Supplementary Note: Sequential mutation trials of an antibody Fv against the nucleoid-associated protein GOX0603

The target was nucleoid-associated protein GOX0603 from *Gluconobacter oxydans*, possibly a single domain of it: MKNLAGLMKQASQMQAKMEAAQSNLASLIVDGSAGAGLVTVKLTGKGEMRDLKIDPQLADPSDIETLQDLIVAAYTDAKTKAEAASSEAMRDVTGGLDLPAGLKLPF
The starting heavy and light chains, each numbered sequentially from its first residue, were: VH: EVQLVESGPGLVKPSETLSLTCTVSRFTSKLDFWTWIRQPPGKGLEWIGGIFLGGRTDYSSWAKSRVTISVDTSKNQFSLKLSSVTAADTAVYYCARAVFDVWSPAIRFDLWGQGTLVTVSS VL: DIQMTQSPSSLSASVGDRVTITCQSIKSSNIVPSGWYQQKPGKAPKLLIYEADKLQSGVPSRFSGSGSGTDFTLTISSLQPEDFATYYCAGDLYNTGVATFGQGTKVEIK

Predicted structure:
Amino acid sequence: MKNLAGLMKQASQMQAKMEAAQSNLASLIVDGSAGAGLVTVKLTGKGEMRDLKIDPQLADPSDIETLQDLIVAAYTDAKTKAEAASSEAMRDVTGGLDLPAGLKLPF
Amino acid sequence: EVQLVESGPGLVKPSETLSLTCTVSRFTSKLDFWTWIRQPPGKGLEWIGGIFLGGRTDYSSWAKSRVTISVDTSKNQFSLKLSSVTAADTAVYYCARAVFDVWSPAIRFDLWGQGTLVTVSS
Amino acid sequence: DIQMTQSPSSLSASVGDRVTITCQSIKSSNIVPSGWYQQKPGKAPKLLIYEADKLQSGVPSRFSGSGSGTDFTLTISSLQPEDFATYYCAGDLYNTGVATFGQGTKVEIK
């Protein structure tokens, strides 16, 4: 069934799928929010921040801590979604492979 | 303590605009969300929408085209306007305060007005 | 928009019974269960449980909440005469300010 040439071809196909998944995650946008939408964040599927929107009522010099906490909470929400997308993409990369026992994946 | 009282006409004709005001004894945190919830007779609770003191609003999907919620902090009031009413808009209308903690995503309605019945009838 | 379904729609129970009401959000929603509310005839709703399992101040400890994901439960461990009312679950679209209620569960004396 699997010979050395077939195994090497499978490994090349997995590498190609991995590169495609990483590229797709880099262009995917996930949204995070906190405070009933008073702060929103956009991250890529790889976790890079691309946008931050803050409701102007939070621009209060006497209460910076509320603003900081909401930013962190919105980021945390978006990061959870980015991690879910990454996990789903990795399942797709491995879903069609017939690996010999003991062969580990690079992730 | 913080109290909410609904006021406005109890009878509205079809196709007209339902207009209600909630008078609040005192607005509280800038994070509090001032909301309208209705209950048709014999039916369940239906969330309409709400407003932050800074003017940001959120509405249920059915309400977006017909509802405007506004706030006047100088009068300690926020209001509901529901346009083009039909008999289906007959309900008890409640105003309520929604609150949340910064580190918790869930809102809760911890203070309610007593409600006002609005009947839509010719 | 987002829907939450309560089960059962009504029930009859005796004083002292353990009562369980469930609430389920629709699979395609990002609904976060926010709480449970009690409503007696002619009165405004009253918050009982928030954040799925936290008891609001002044609410008797016989009320409890539990659940995660899309399935949430209100339990009354020993039903009292004053607990005959209609109960609503509530949830919100995670961190967006948009909320919704279940259709209600009427608890009646048997």
All structures and binding outcomes described here were computed by models; none was measured in an experiment.

1. The first trial made the light-chain mutation G97A, in the third complementarity-determining region (CDR3). Predicted affinity for the G97A variant went up, and it became the current lead. Light-chain residue 97 made only slight contact with target Ala36, before and after. The gains lay elsewhere: the heavy-chain Arg56 side chain hydrogen-bonded to the backbone of target Ala36, and light-chain Asn95 to the side chain of target Ser33. These new polar contacts may account for the improvement, since the added methyl group itself touched little.

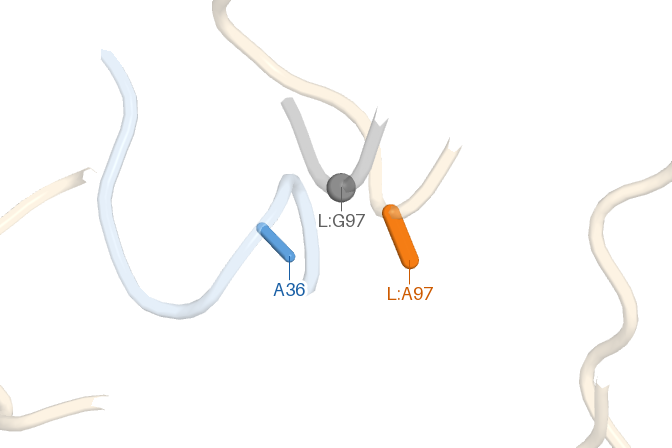
Close-up of light-chain G97A near target Ala36, with the old side chain in gray, the new one in orange and the target residue in blue. Dashes in these pictures mark polar contacts in a single prediction; the description keeps to bonds found in a majority of the models.

2. The next trial tested heavy-chain F52W, in CDR2. Modelled binding affinity following F52W turned out lower, so the G97A design remained the current lead. Phe52 had packed against target Leu38; Trp52 packed against both Ala36 and Leu38 of the target. Nearby, heavy-chain Arg56 gained a salt bridge with target Asp55 but lost its hydrogen bond to the Ala36 backbone and its packing on Gly37. The wider contact of the new ring did not help, perhaps because tryptophan was too bulky for this site.

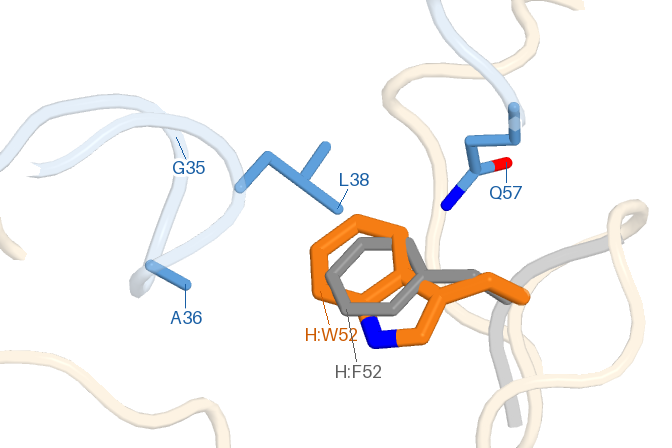
Close-up of heavy-chain F52W, with target residues Gly35, Ala36, Leu38 and Gln57.

3. Heavy-chain V102S, in CDR3, followed. The V102S variant was predicted to associate with the target less readily than the current lead, which was kept. Val102 had packed against target Asp69 and Leu70. Ser102 made only slight contacts, spread over target Ala34, Asp69, Leu70 and Ala73. Serine is smaller and more polar than valine, so a weaker hydrophobic contact with Leu70 is a plausible reason for the loss.

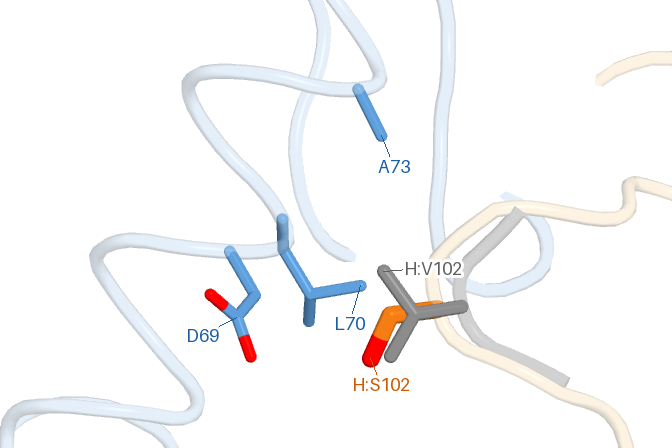
Close-up of heavy-chain V102S, with target residues Asp69, Leu70 and Ala73.

4. This trial returned to light-chain position 97 with A97L, replacing the alanine carried by the current lead. In this binder, A97L was predicted to reduce binding by a large margin, and the alanine stayed. Ala97 had made slight contact with target Ala36. Leu97 could not be placed with confidence, so its contacts cannot be described. Leucine is much larger than alanine, and one inference is that the loop had no room for the extra bulk.

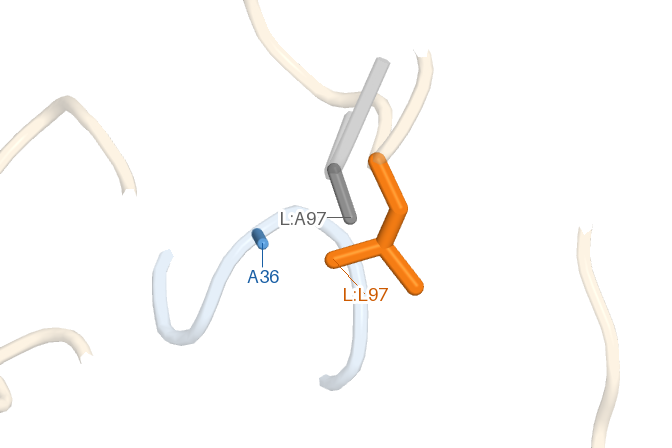
Close-up of light-chain A97L, with target residue Ala36.

5. Heavy-chain F52N tested a small polar side chain in CDR2. Predicted affinity for the F52N variant went down sharply, and the current lead was unchanged. Phe52 had packed against target Leu38, whereas the model gave no reliable placement for Asn52. Asparagine is polar and lacks an aromatic ring, so it probably could not replace the hydrophobic contact with Leu38.

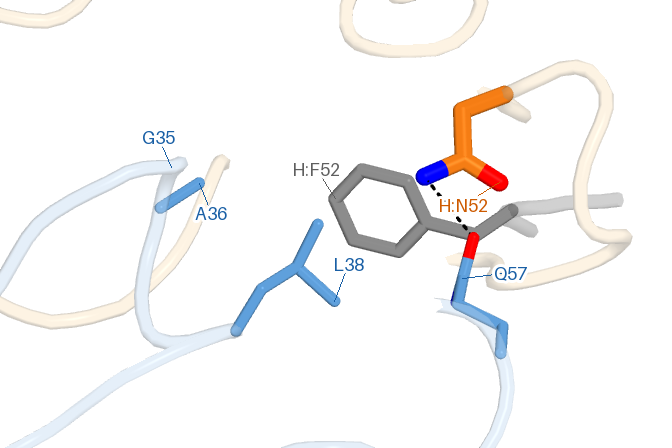
Close-up of heavy-chain F52N, with target residues Gly35, Ala36, Leu38 and Gln57.

6. Heavy-chain V102A then shortened the CDR3 valine without making it polar. Modelled binding affinity following V102A turned out lower, and Val102 was retained. The valine had packed against target Asp69 and Leu70; Ala102 kept the packing on Asp69 but lost that on Leu70. The smaller side chain probably filled the site less well. As V102S had also been predicted to weaken binding, reduced size may matter here even when the side chain stays nonpolar.

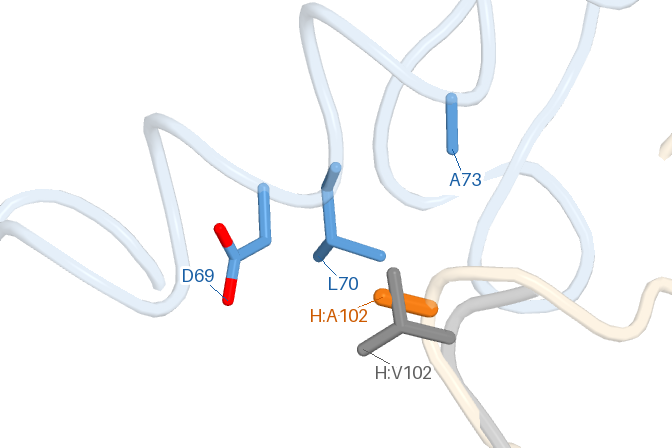
Close-up of heavy-chain V102A, with target residues Asp69, Leu70 and Ala73.

7. Heavy-chain F100N replaced another CDR3 aromatic with a polar residue. The F100N variant was predicted to associate with the target more readily than the current lead, and took its place. Phe100 had packed against target Gly35. Asn100 kept that packing, and its side chain added a hydrogen bond to the Gly35 backbone. Heavy-chain Arg56 also gained a salt bridge with target Asp55 while losing its packing on Gly37. The new hydrogen bond at position 100 may have favored asparagine, although the change at Arg56 could have contributed.

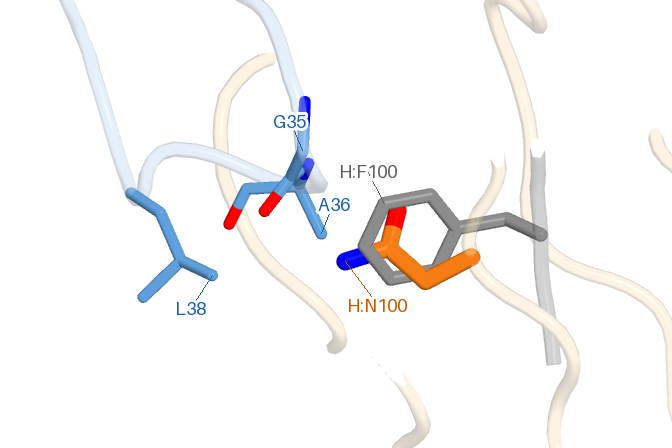
Close-up of heavy-chain F100N, with target residues Gly35, Ala36 and Leu38.

8. Heavy-chain K30R exchanged one positively charged residue for another in CDR1. In this binder, K30R was not predicted to alter binding appreciably, and Lys30 was kept. The lysine had formed salt bridges with target Asp60 and Asp63, packed on Thr66 and hydrogen-bonded through its backbone to Gln57. Arg30 kept both salt bridges, packed on Leu58 and Asp63 instead, and used its side chain to hydrogen-bond to the backbones of Gln57 and Asp63. The preserved positive charge may explain the similar outcome.

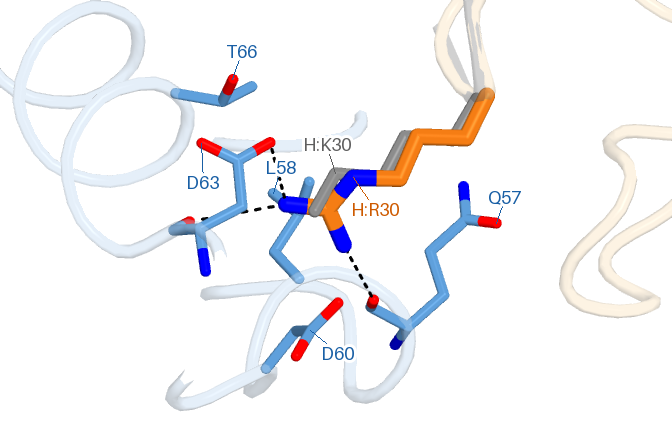
Close-up of heavy-chain K30R, with target residues Gln57, Leu58, Asp60, Asp63 and Thr66.

9. Heavy-chain F33Y, also in CDR1, added a hydroxyl group to an aromatic side chain. Predicted affinity for the F33Y variant went down, leaving the current lead in place. Neither Phe33 nor Tyr33 held a steady contact with the target, so the contacts do not explain the result.

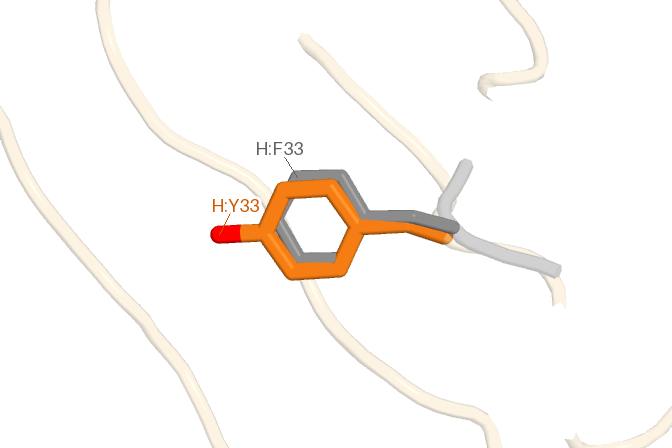
Close-up of heavy-chain F33Y, with no target residue near enough to be drawn.

10. Heavy-chain R56M removed a positive charge from CDR2. Modelled binding affinity following R56M turned out lower, and the arginine was retained. Arg56 had formed a salt bridge with target Asp55, and its side chain had hydrogen-bonded to the Gly37 backbone. Met56 merely packed against Asp55. An uncharged, nonpolar side chain cannot form a salt bridge with an aspartate, which probably contributed to the loss.

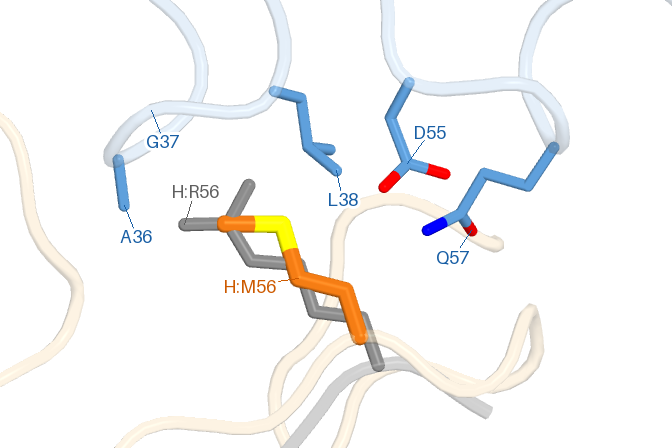
Close-up of heavy-chain R56M, with target residues Ala36, Gly37, Leu38, Asp55 and Gln57.

11. Heavy-chain R56N tested a polar but uncharged residue at the same position. The R56N variant was predicted to associate with the target less readily than the current lead, which again kept Arg56. Asn56 hydrogen-bonded to target Asp55, but the salt bridge and the hydrogen bond to the Gly37 backbone were both gone. Polarity alone therefore seemed insufficient; the shorter, neutral side chain probably could not do the work of arginine.

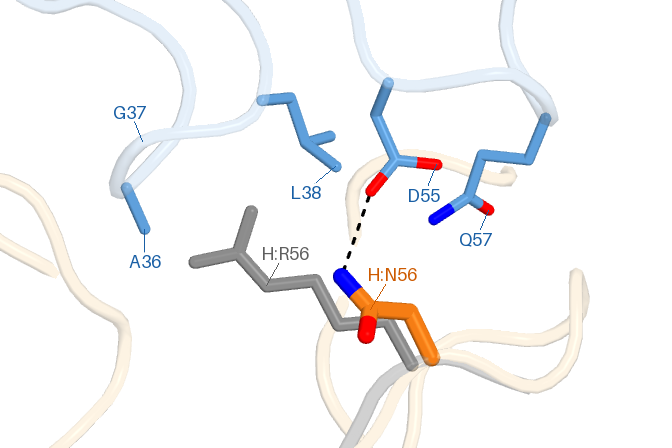
Close-up of heavy-chain R56N, with target residues Ala36, Gly37, Leu38, Asp55 and Gln57.

12. Light-chain A99T placed a slightly larger, polar residue in CDR3. In this binder, A99T was predicted to boost binding, and the variant became the current lead. Neither Ala99 nor Thr99 held a steady contact with the target, and no change was seen elsewhere at the interface. The contacts therefore leave the gain unexplained.

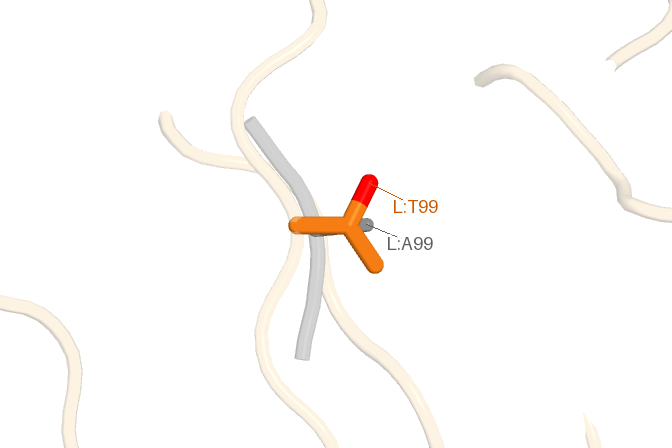
Close-up of light-chain A99T, with no target residue near enough to be drawn.

13. Light-chain N95Y introduced a large aromatic residue in CDR3. Predicted affinity for the N95Y variant went down, so Asn95 stayed. The asparagine had hydrogen-bonded to the side chain of target Ser33 and packed against it. Tyr95 packed across target Asp31, Gly32 and Ser33, and hydrogen-bonded to the Asp31 backbone and to Lys81. Neighboring light-chain Tyr94 meanwhile lost its own hydrogen bond to the Asp31 backbone, though it gained packing on Asp77 and Lys81. The bulkier Tyr95 may have disturbed Tyr94, offsetting its additional contacts.

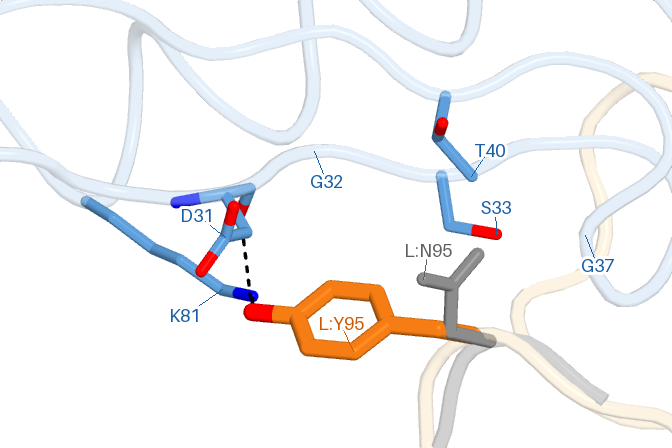
Close-up of light-chain N95Y, with target residues Asp31, Gly32, Ser33, Gly37, Thr40 and Lys81.

14. Heavy-chain K30N removed the positive charge from position 30 in CDR1. Modelled binding affinity following K30N turned out lower, and the current lead kept its lysine. Lys30 had formed salt bridges with target Asp60 and Asp63 and packed on Thr66. Asn30 retained none of these contacts, gaining only a hydrogen bond from its backbone to Gln57. Heavy-chain Arg56 also lost its salt bridge with target Asp55. Loss of the charge facing two aspartates is the likeliest reason, consistent with the similar outcome when arginine replaced this lysine.

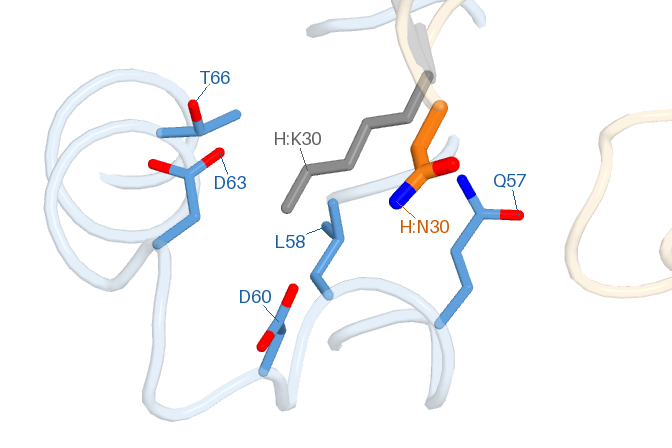
Close-up of heavy-chain K30N, with target residues Gln57, Leu58, Asp60, Asp63 and Thr66.

15. Light-chain Y94Q replaced a CDR3 aromatic with a polar, non-aromatic residue. The Y94Q variant was predicted to associate with the target less readily than the current lead, which was therefore retained. Tyr94 had hydrogen-bonded to the backbones of target Asp31 and Ser33 and to the side chains of Asp77 and Lys81, while packing on Ser33. Gln94 kept only the hydrogen bond to the Asp31 backbone. The loss of the aromatic ring and of most of these contacts probably weakened the interface.

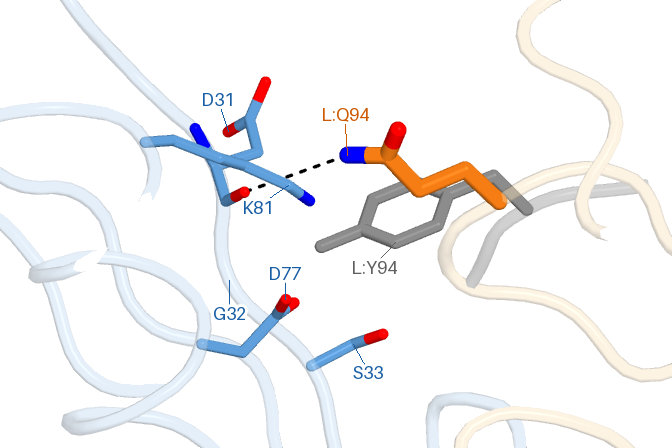
Close-up of light-chain Y94Q, with target residues Asp31, Gly32, Ser33, Asp77 and Lys81.

The best design overall was the lead established by A99T, which combined light-chain G97A and A99T with heavy-chain F100N. Its predicted binding was far better than that of the starting design, although the modelled interface carried only moderate confidence. Its heavy and light chains were: VH: EVQLVESGPGLVKPSETLSLTCTVSRFTSKLDFWTWIRQPPGKGLEWIGGIFLGGRTDYSSWAKSRVTISVDTSKNQFSLKLSSVTAADTAVYYCARAVNDVWSPAIRFDLWGQGTLVTVSS VL: DIQMTQSPSSLSASVGDRVTITCQSIKSSNIVPSGWYQQKPGKAPKLLIYEADKLQSGVPSRFSGSGSGTDFTLTISSLQPEDFATYYCAGDLYNTAVTTFGQGTKVEIK

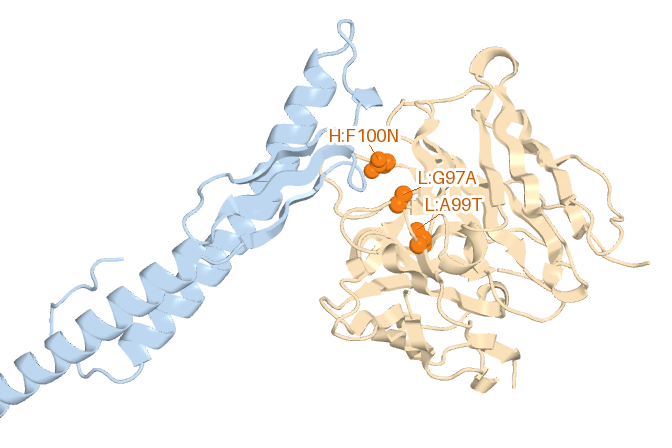
The whole final complex, with the target in pale blue, the binder in pale orange and the side chains that differ from the start shown as orange spheres.

For this target, the predictions favored a positive charge at heavy-chain position 30, facing target Asp60 and Asp63; lysine and arginine served about equally, and asparagine did not. They also favored arginine at heavy-chain position 56, near target Asp55 and Gly37, over methionine or asparagine. Phenylalanine suited heavy-chain position 52 beside target Leu38 better than tryptophan and much better than asparagine. Valine at heavy-chain position 102 outperformed the smaller serine and alanine against target Asp69 and Leu70. At heavy-chain position 100, asparagine was preferred to phenylalanine beside target Gly35, though Arg56 shifted in the same trial.

On the light chain, the predictions favored tyrosine at position 94, where it reached target Asp31, Ser33, Asp77 and Lys81, and the compact asparagine at position 95 beside target Ser33. Position 97 favored alanine over glycine, while leucine was strongly disfavored. The preferences for light-chain Thr99 and heavy-chain Phe33 remain unexplained by contacts. Overall, the predictions advise against losing positive charge near the target's aspartates, trimming the hydrophobic contacts at heavy-chain positions 52 and 102, or adding bulk at light-chain positions 95 and 97.